# Worked Problems in Binder Design: A Nanobody on a PIN-Family Toxin Component

A tryptophan stands in a loop at the edge of this binding site, offering a broad aromatic surface beside acidic neighbours. The target is a putative toxin component of a bacterial toxin-antitoxin system, from the PIN family. The binder is a nanobody, which reaches its target mainly through three loops, CDR1, CDR2 and CDR3. Structures and binding effects alike are computed here, not measured, and any of them may be mistaken.

Target sequence: MLKVVLDTNIIVSAVAFGRLPANILERAVEGEFINVTSDFILQEVETVLVKKFRWSIQDAQDVITLLLGFSELVKPQVQIVALDYPPDNHILECAIAGKADLIVTGDKKHLLPLKQYEGIRILSVGAFLDWINTVR

Starting nanobody: QVQLQESGGGLVQPGGSLRLSCAASGSIAMMVFSGWYRQAPGKQREQVATINYHGDTDYADSVKGRFTISRDNAKNTVYLQMNSLKPEDTAVYYCNALLLDRSRVPTVSWGQGTQVTVSS

The predicted pose of the binder on its target:
């Protein structure tokens, strides 16, 4: 079963706007791949929904409950300092701890330019959907 | 288990209007987002409109300005108001939702579809 880490902004975009990111979440809920996540990612999702999008704390927590219901939660034990932007290092930490196959992100500045990290491929939303529709 | 039921499809003349409803039944805590999709014969299913729990919407370019998605959270129902209908809008229309039930189980549900035919 393919293991995928979704960057915080992919999850937020799915929940706030829908479109292609929502399709990714639906596929995870339907079991097409395993969503791997961490407390860092979940806390970032909650914070963005509440602070930026003005959701109530309860509504944001219901989204966190939904994510936990279909995701594999990992607790990274190793600090990674590969990038100058610490939140992106936490995405790599999650992927390593969960033995993820892929990271899906919209981050063109730090994560996407790596193309891969220790055998973990790093894809945009569009590239991920093209890849999963072609090979699976 | 949550079920979705579409209604409101039918035969209409070009330029006419229809209102589709998608009623969710079951023990629902939160319908996180929902959407309307359509599939014409021999074509791929395409997204028509989506709406999140807080009412933010998105539309396919082909329907912007003609279609309006809305929701009633108290009734767990999503609507698609379709105005200025064209023959190209002829399709089976499906609703879906990503939701959290009251047992805290995430679910994706699809309706069985309702036919919309625009013809004179």
């Amino acid at each position: 079963m393919l293991k995928v880490v979704l960057d915080t902004n992919i999850i937020v975009s799915a929940v706030a706007f829908g479109r292609l990111p929502a399709n990714i979440l639906e596929r995870a809920v339907e079991g097409e791949f395993i969503n791997v996540t961490s407390d860092f990612i979940l806390q970032e999702v909650e914070t963005v929904l509440v602070k930026k999008f003005r959701w109530s704390i309860q509504d944001a927590q219901d989204v966190i409950t939904l994510l936990l219901g279909f995701s594999e939660l990992v607790k990274p034990q190793v600090q990674i300092v590969a990038l100058d932007y610490p939140p992106d290092n936490h995405i790599l930490e999650c992927a390593i701890a969960g033995k993820a196959d892929l990271i899906v992100t919209g981050d063109k500045k730090h994560l996407l330019p790596l193309k891969q990290y220790e055998g973990i491929r790093i894809l945009s939303v569009g590239a991920f959907l093209d890849w999963i529709n072609t090979v699976r | 288990q949550v079920q979705l039921q579409e209604s409101g499809g039918g035969l209409v003349q070009p330029g006419g209007s229809l209102r589709l409803s998608c009623a969710a039944s079951g023990s629902i805590a939160m319908m996180v987002f929902s959407g309307w999709y359509r599939q014409a014969p021999g074509k791929q299913r395409e997204q028509v409109a989506t709406i999140n729990y807080h009412g933010d919407t998105d539309y396919a370019d082909s329907v912007k300005g003609r279609f309006t998605i809305s929701r009633d959270n108290a009734k767990n129902t999503v609507y698609l108001q379709m105005n200025s209908l064209k023959p190209e809008d002829t399709a089976v229309y499906y609703c879906n939702a990503l939701l959290l039930d009251r047992s805290r189980v995430p679910t994706v549900s699809w309706g069985q579809g309702t036919q919309v035919t625009v013809s004179s």

Residues are counted straight along each chain, not by an antibody numbering scheme. The tryptophan is the target's Trp55. Near it lie the target's Asp59 and Asp62, and further along are a nonpolar patch containing Val29, Leu66 and Phe70, the acidic Glu26 and Glu30, and the basic Arg19. In the starting model, CDR1 and CDR2 cover the side with Trp55, Asp59 and Arg19, while CDR3 lies over the nonpolar patch.

Each problem compares a mutant with the reference, meaning the best design so far. The starting nanobody is the first reference.

## 1. Val108→Met

Binder residue Val108 lies in CDR3, near the target's Glu26, Val29 and Glu30. What happens when this compact side chain becomes the longer, more flexible methionine?

Result: The mutant is far less likely to bind, by the model, so the reference stays. Val108 packs against all three target residues, but Met108 keeps only Glu26. Elsewhere, binder Asn96 loses its hydrogen bond to Glu26 and binder Pro106 loses its packing on Val29. Methionine's greater length may suit this spot poorly.

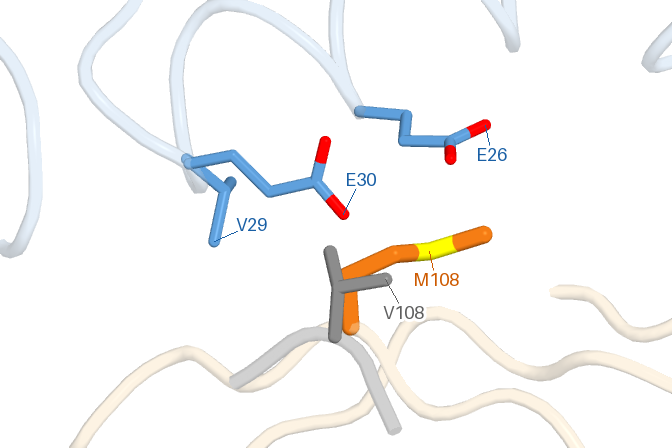
Close-up of Val108→Met, with the old side chain in gray, the new one in orange and the target's Glu26, Val29 and Glu30 in blue. In every panel, a dashed line is a polar contact in that particular model; a bond that most other predictions lack is treated as absent in the text.

## 2. Tyr53→Val + His54→Gln

These neighbouring CDR2 residues of the binder face the target's Trp55 and Asp59. Can a small nonpolar side chain and an uncharged amide replace two rings?

Result: The double mutant is expected to be a stronger binder, and it becomes the reference. Tyr53 packs against Asp59; Val53 touches both Asp59 and Trp55. Gln54 preserves what His54 does, packing on Trp55 and hydrogen bonding to Asp59. One contact disappears, the hydrogen bond from binder Asn52 to the backbone of Val15. The new nonpolar contact with Trp55 may help, but the mutations come together and their shares cannot be separated.

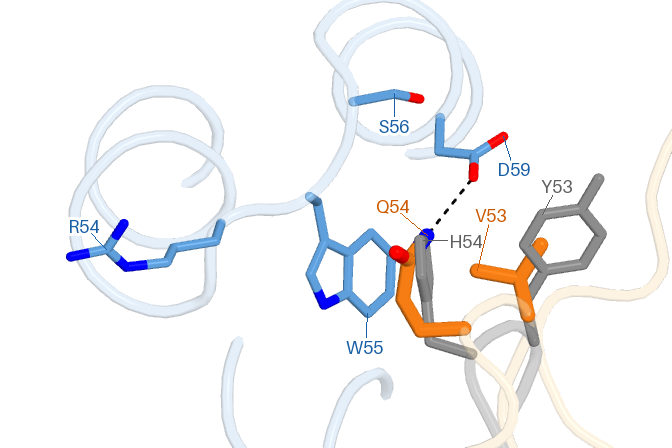
Close-up of His54→Gln and Tyr53→Val, with the target's Arg54, Trp55, Ser56 and Asp59.

## 3. Leu100→Phe

In CDR3, binder residue Leu100 meets the target's Thr65 and Leu66. Does an aromatic ring serve as well as a branched aliphatic chain?

Result: By the model, this mutant is far less likely to bind, and the reference is kept. Phe100 still packs against both Thr65 and Leu66, so the direct contacts look unchanged. The recorded loss is next door, where binder Arg104 no longer packs on Thr65. The larger, rigid ring may crowd this area, though the contacts alone do not account for so large a drop.

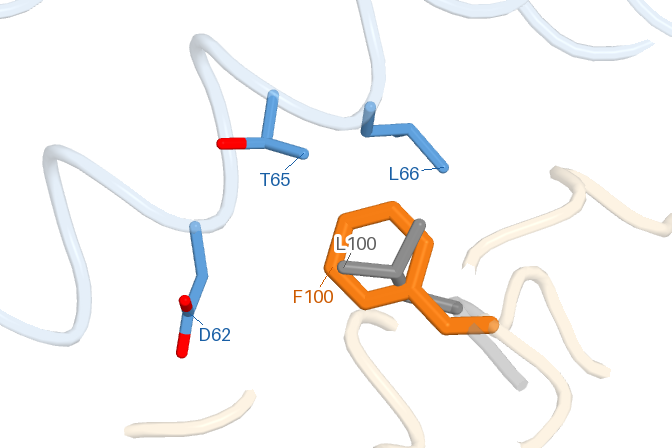
Close-up of Leu100→Phe, with the target's Asp62, Thr65 and Leu66.

## 4. Asp58→Gly + Pro106→Arg

Asp58 of the binder sits in CDR2 opposite the target's Arg19. Pro106, in CDR3, covers Leu66, Gly69 and Phe70. What follows from removing one side chain and placing a positive charge at the other position?

Result: A far weaker binder is expected, and the reference does not change. Asp58 packs against Arg19 and forms a salt bridge with it, while Pro106 packs on its three target neighbours. In the mutant, the model cannot place either new residue reliably, so no replacement contacts can be claimed. Losing a charge pair and setting a charged chain near a nonpolar patch could both be harmful, but this test does not divide the blame.

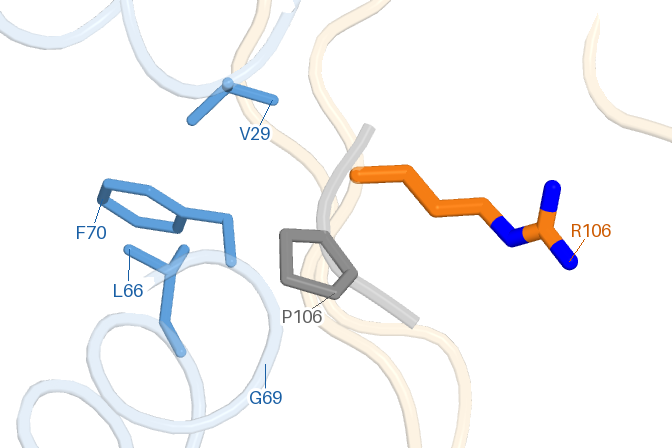
Close-up of Pro106→Arg, the mutant laid onto the earlier design's pose, with the target's Val29, Leu66, Gly69 and Phe70.

## 5. Met30→Tyr

Binder residue Met30, in CDR1, rests against the target's Asp59 and Asp62. Would a ring carrying a hydroxyl group improve on it?

Result: The mutant is about as likely to bind as the reference, by the model, and is not carried forward. Tyr30 keeps the packing on both aspartates and adds hydrogen bonds to Asp59, one to its backbone and one to its side chain. These additions bring no predicted gain. Perhaps the new polar contacts merely offset the cost of drawing polar groups away from water.

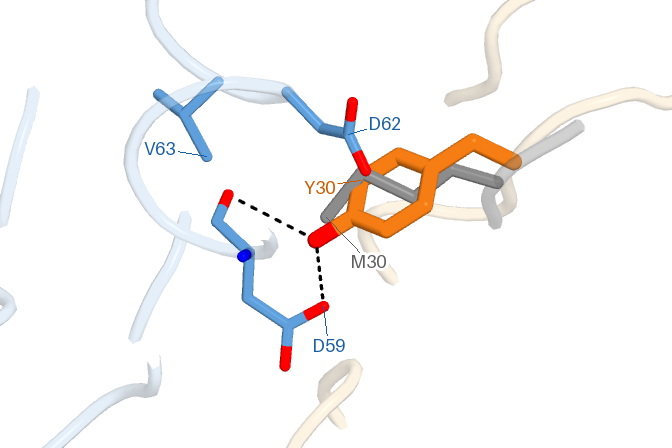
Close-up of Met30→Tyr, with the target's Asp59, Asp62 and Val63.

## 6. Ala29→Arg

Ala29 of the binder, also in CDR1, makes no steady contact with the target. Can a long, positively charged side chain find a partner from here?

Result: Yes, in the model: the mutant is expected to be a stronger binder and becomes the reference. Arg29 forms a salt bridge with the target's Asp62, where alanine offers nothing. Binder Asn52 also regains its hydrogen bond to the backbone of Val15. A likely reason for the gain is the attraction between the new positive charge and the acidic target residue.

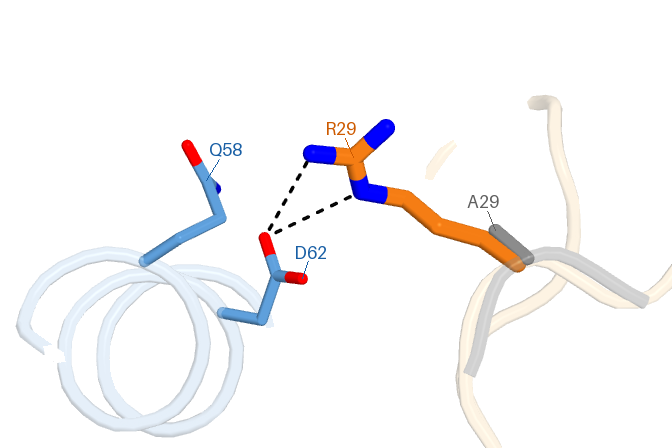
Close-up of Ala29→Arg, with the target's Gln58 and Asp62.

## 7. Arg29→His

The reference now has Arg29 facing the target's Asp62. Is a shorter, more weakly basic histidine enough at this CDR1 position?

Result: No real difference is predicted between mutant and reference, and Arg29 remains. His29 exchanges the salt bridge for a hydrogen bond to the same Asp62. Around it, binder Val53 gains packing on Asp59, while Asn52 again loses its hydrogen bond to the backbone of Val15. Continued polar contact with Asp62 may be why the swap is tolerated.

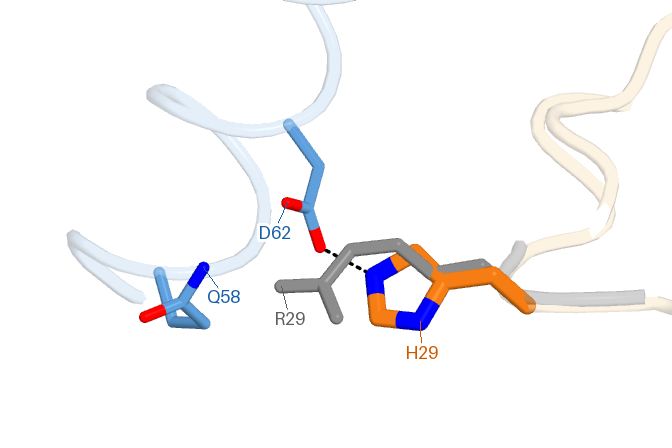
Close-up of Arg29→His, with the target's Gln58 and Asp62.

## 8. Arg104→Tyr + Thr107→Lys

Both binder residues are in CDR3. Arg104 lies beside the target's Thr65, and Thr107 is at the fringe of the contact near Val29. What do an aromatic ring and an added positive charge change?

Result: By the model, the double mutant is neither more nor less likely to bind, and the reference stands. Tyr104 packs against Thr65 just as Arg104 does. Lys107, like Thr107, makes only marginal contact with Val29. The unchanged contacts fit the flat outcome, although opposing effects from the two mutations could be hidden in it.

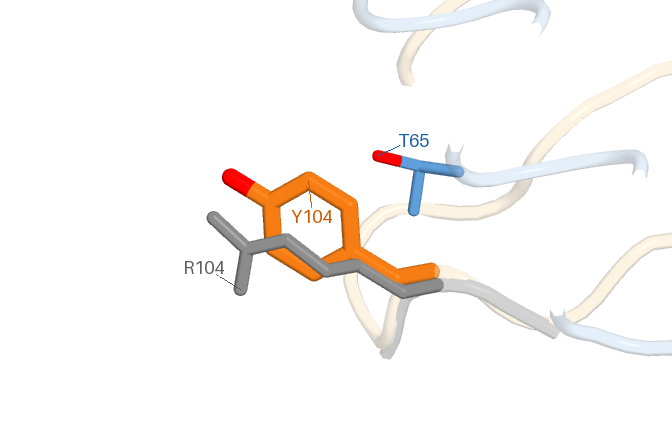
Close-up of Arg104→Tyr, with the target's Thr65.

## 9. Asp58→Trp

Here the binder's Asp58, in CDR2, is changed alone. Can a large aromatic side chain stand in for an acid opposite the target's Arg19?

Result: The mutant is expected to bind about as strongly as the reference, which is retained. Asp58 both packs against Arg19 and forms a salt bridge with it; Trp58 keeps only the packing. The broad aromatic surface may compensate for the missing charge attraction.

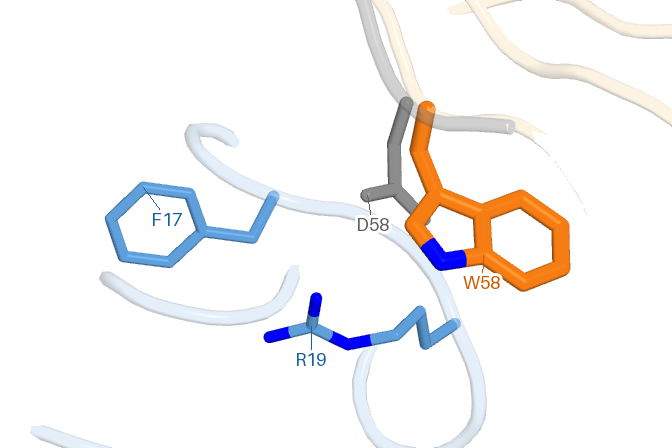
Close-up of Asp58→Trp, with the target's Phe17 and Arg19.

## 10. Thr50→Ser

Thr50 of the binder is a CDR2 residue at the margin of the target's Phe17. Does trimming away one methyl group matter?

Result: Hardly at all: the model finds the mutant as likely to bind as the reference, which stays in place. Both Thr50 and Ser50 graze Phe17 without substantial packing. The mutation is small and keeps the hydroxyl group, which may be why little changes.

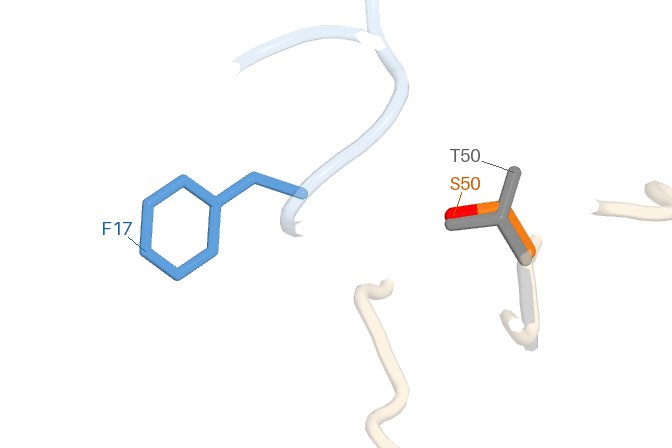
Close-up of Thr50→Ser, with the target's Phe17.

## 11. Val53→Arg

The binder's Val53, in CDR2, packs against the target's Trp55 in the reference. With acidic Asp59 nearby, is arginine a good replacement?

Result: The mutant is expected to be a far weaker binder, so Val53 stays. Arg53 does form a salt bridge with Asp59, but the packing on Trp55 is gone. Losing a nonpolar contact with the aromatic ring may cost more than the charge pair returns. A favourable-looking salt bridge is therefore no guarantee of a better prediction.

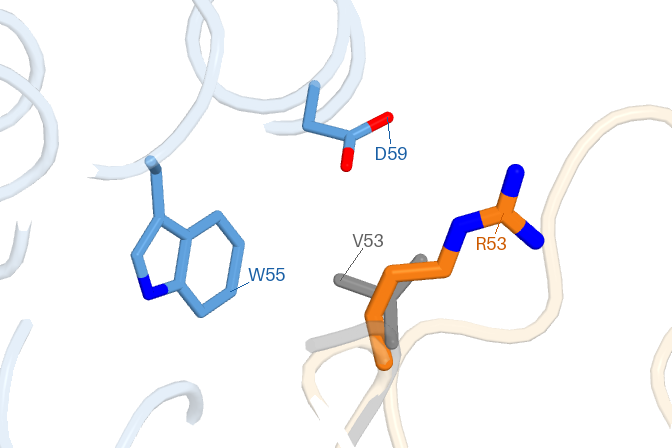
Close-up of Val53→Arg, with the target's Trp55 and Asp59.

## 12. Arg29→Met + Val32→Leu

Both positions are in the binder's CDR1. Arg29 pairs with the target's Asp62, and Val32 packs on Val15. What happens if the charge is removed while the nonpolar neighbour grows?

Result: The double mutant comes out level with the reference in predicted binding, and neither mutation is adopted. Met29 has only a faint contact with Asp62. Leu32 keeps Val15 and adds Trp55 and Leu66, while binder Leu98 loses its packing on Leu25. Extra nonpolar contact may offset the lost salt bridge, but the pair cannot show what either mutation does alone.

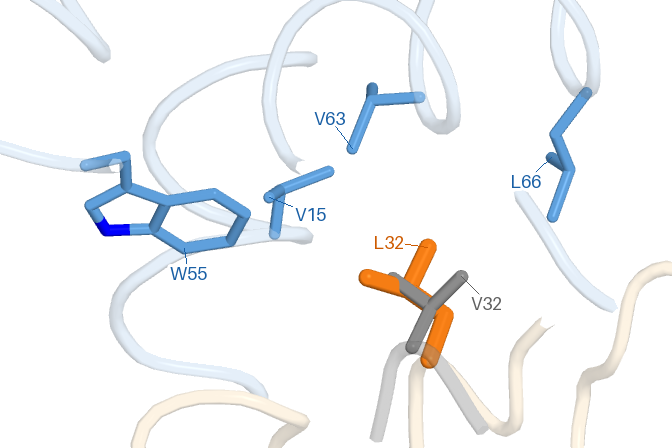
Close-up of Val32→Leu, with the target's Val15, Trp55, Val63 and Leu66.

## 13. Leu99→Pro

Leu99 of the binder, in CDR3, has only a slight contact with the target's Leu66. Is such a residue free to become proline?

Result: Far from it, by the model: the mutant is much less likely to bind, and the reference is unchanged. The position of Pro99 is not predicted reliably, and the slight contact with Leu66 is too small to explain the size of the fall. Proline restricts the backbone more than leucine does, so a disturbed loop is possible, but the contacts do not show it.

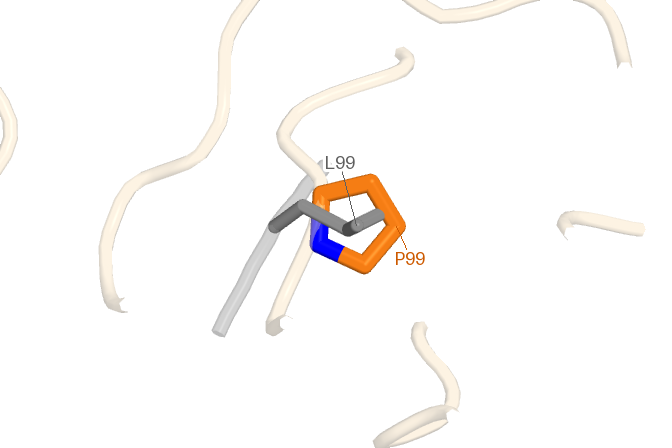
Close-up of Leu99→Pro, with no target residue close enough to be drawn.

## 14. Phe33→Tyr

Phe33, in the binder's CDR1, packs against the target's Ala14, Ala22 and Glu26. What does one added hydroxyl group do here?

Result: The mutant is more likely to bind, by the model, and becomes the reference. Tyr33 keeps all three contacts, adds packing on Val15 and hydrogen bonds to Glu26. Binder Val53 also gains Asp59. Against this, Asn52 loses its hydrogen bond to the backbone of Val15, and Leu98 loses packing on Leu25 and Val29. The added polar contact with Glu26 may contribute, but with gains and losses mixed, that remains tentative.

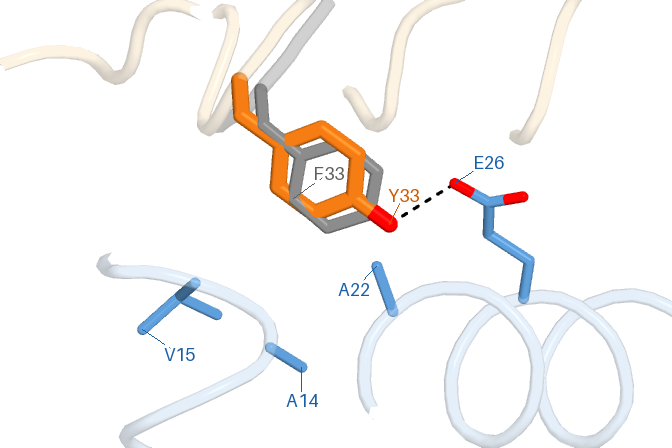
Close-up of Phe33→Tyr, with the target's Ala14, Val15, Ala22 and Glu26.

## 15. Arg29→Lys + Tyr33→Ile

These CDR1 mutations of the binder keep a positive charge near the target's Asp62 but replace the ring near Glu26 with an aliphatic chain. Does the combination hold up?

Result: It does, without improving: predicted binding is about equal, and the reference keeps Arg29 and Tyr33. Lys29 maintains the salt bridge with Asp62. Ile33 loses Tyr33's packing on Ala14, Val15, Ala22 and Glu26, along with the hydrogen bond to Glu26, and packs on Phe17 instead. Binder Pro106 gains Val29. The new nonpolar contacts may compensate, yet the level outcome leaves the value of Tyr33's hydrogen bond uncertain.

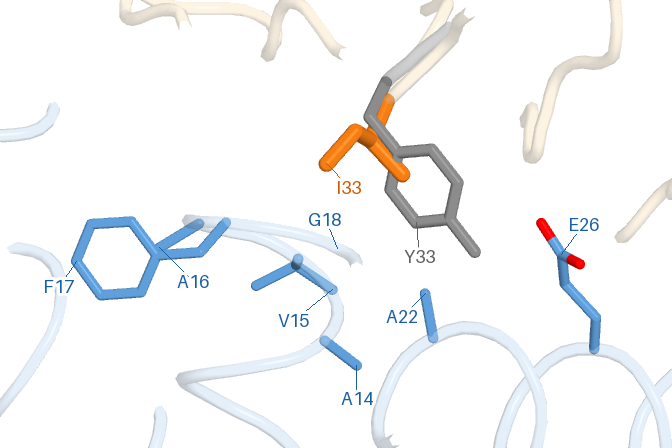
Close-up of Tyr33→Ile, with the target's Ala14, Val15, Ala16, Phe17, Gly18, Ala22 and Glu26.

## 16. Pro106→Val

The binder's Pro106, in CDR3, covers the target's Leu66, Gly69 and Phe70. Would another compact nonpolar residue do the same job?

Result: The mutant is expected to be a weaker binder, and Pro106 is kept. Val106 retains all three contacts and even adds Val29, so the contacts do not explain the decline. Proline's more rigid backbone may matter here, but that is only a possibility.

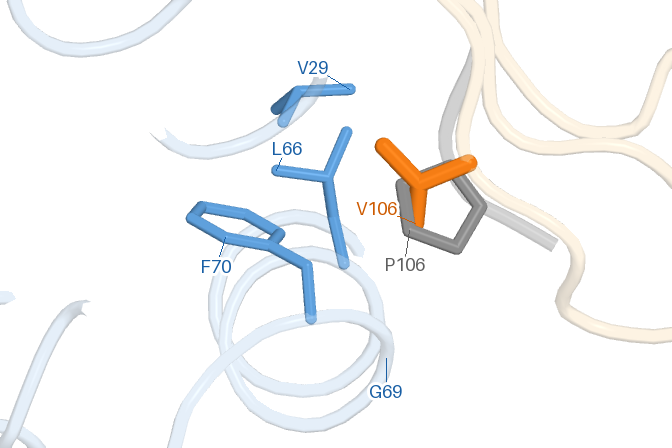
Close-up of Pro106→Val, with the target's Val29, Leu66, Gly69 and Phe70.

## The best design

The overall best is the reference from problem 14, carrying Ala29→Arg, Phe33→Tyr, Tyr53→Val and His54→Gln. By the model, it is far more likely to bind than the starting nanobody.

Final nanobody: QVQLQESGGGLVQPGGSLRLSCAASGSIRMMVYSGWYRQAPGKQREQVATINVQGDTDYADSVKGRFTISRDNAKNTVYLQMNSLKPEDTAVYYCNALLLDRSRVPTVSWGQGTQVTVSS

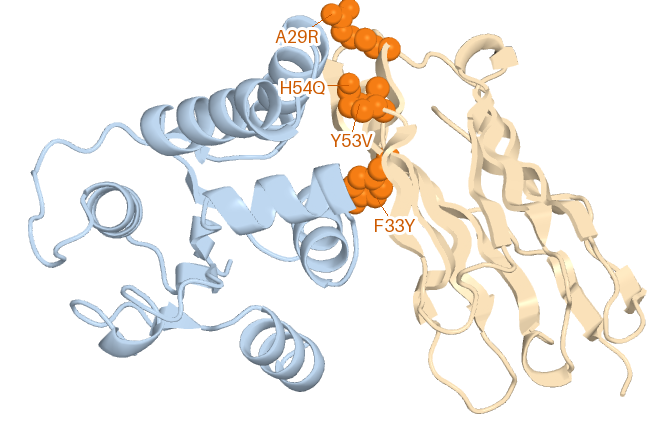
The whole final complex, with the target in pale blue, the binder in pale orange and the side chains that differ from the start as orange spheres.

## What this target wants from a binder

The predictions favor a compact, nonpolar CDR3 over the target's Val29, Leu66 and Phe70. Binder positions 100, 106 and 108 are the most demanding there: leucine, proline and valine each outperform the replacements tried, although arginine at 106 was tested only alongside a change at 58. Position 99 also warrants care, since proline is predicted to be very harmful despite leucine's slight contact.

Beside the target's Trp55, position 53 favors small, nonpolar valine over arginine, even though arginine can reach Asp59. Glutamine at 54 fits the same successful pair, but its separate value is unknown.

In CDR1, position 29 benefits from a side chain that can reach the target's Asp62. Arginine improves on alanine, and histidine does about as well as arginine; lysine and methionine also hold level, but only in pairs. At 33, tyrosine is favored over phenylalanine, while isoleucine matches it when paired with lysine at 29, so the hydrogen bond to Glu26 should not be treated as essential.

Other positions look forgiving. Tryptophan can replace aspartate at 58 opposite Arg19, serine can replace threonine at 50, and tyrosine can replace methionine at 30, all without a predicted gain. The things to avoid are bulk or flexibility where CDR3 fits closely, and trading nonpolar contact with Trp55 for charge. A longer list of contacts does not by itself promise a stronger predicted binder.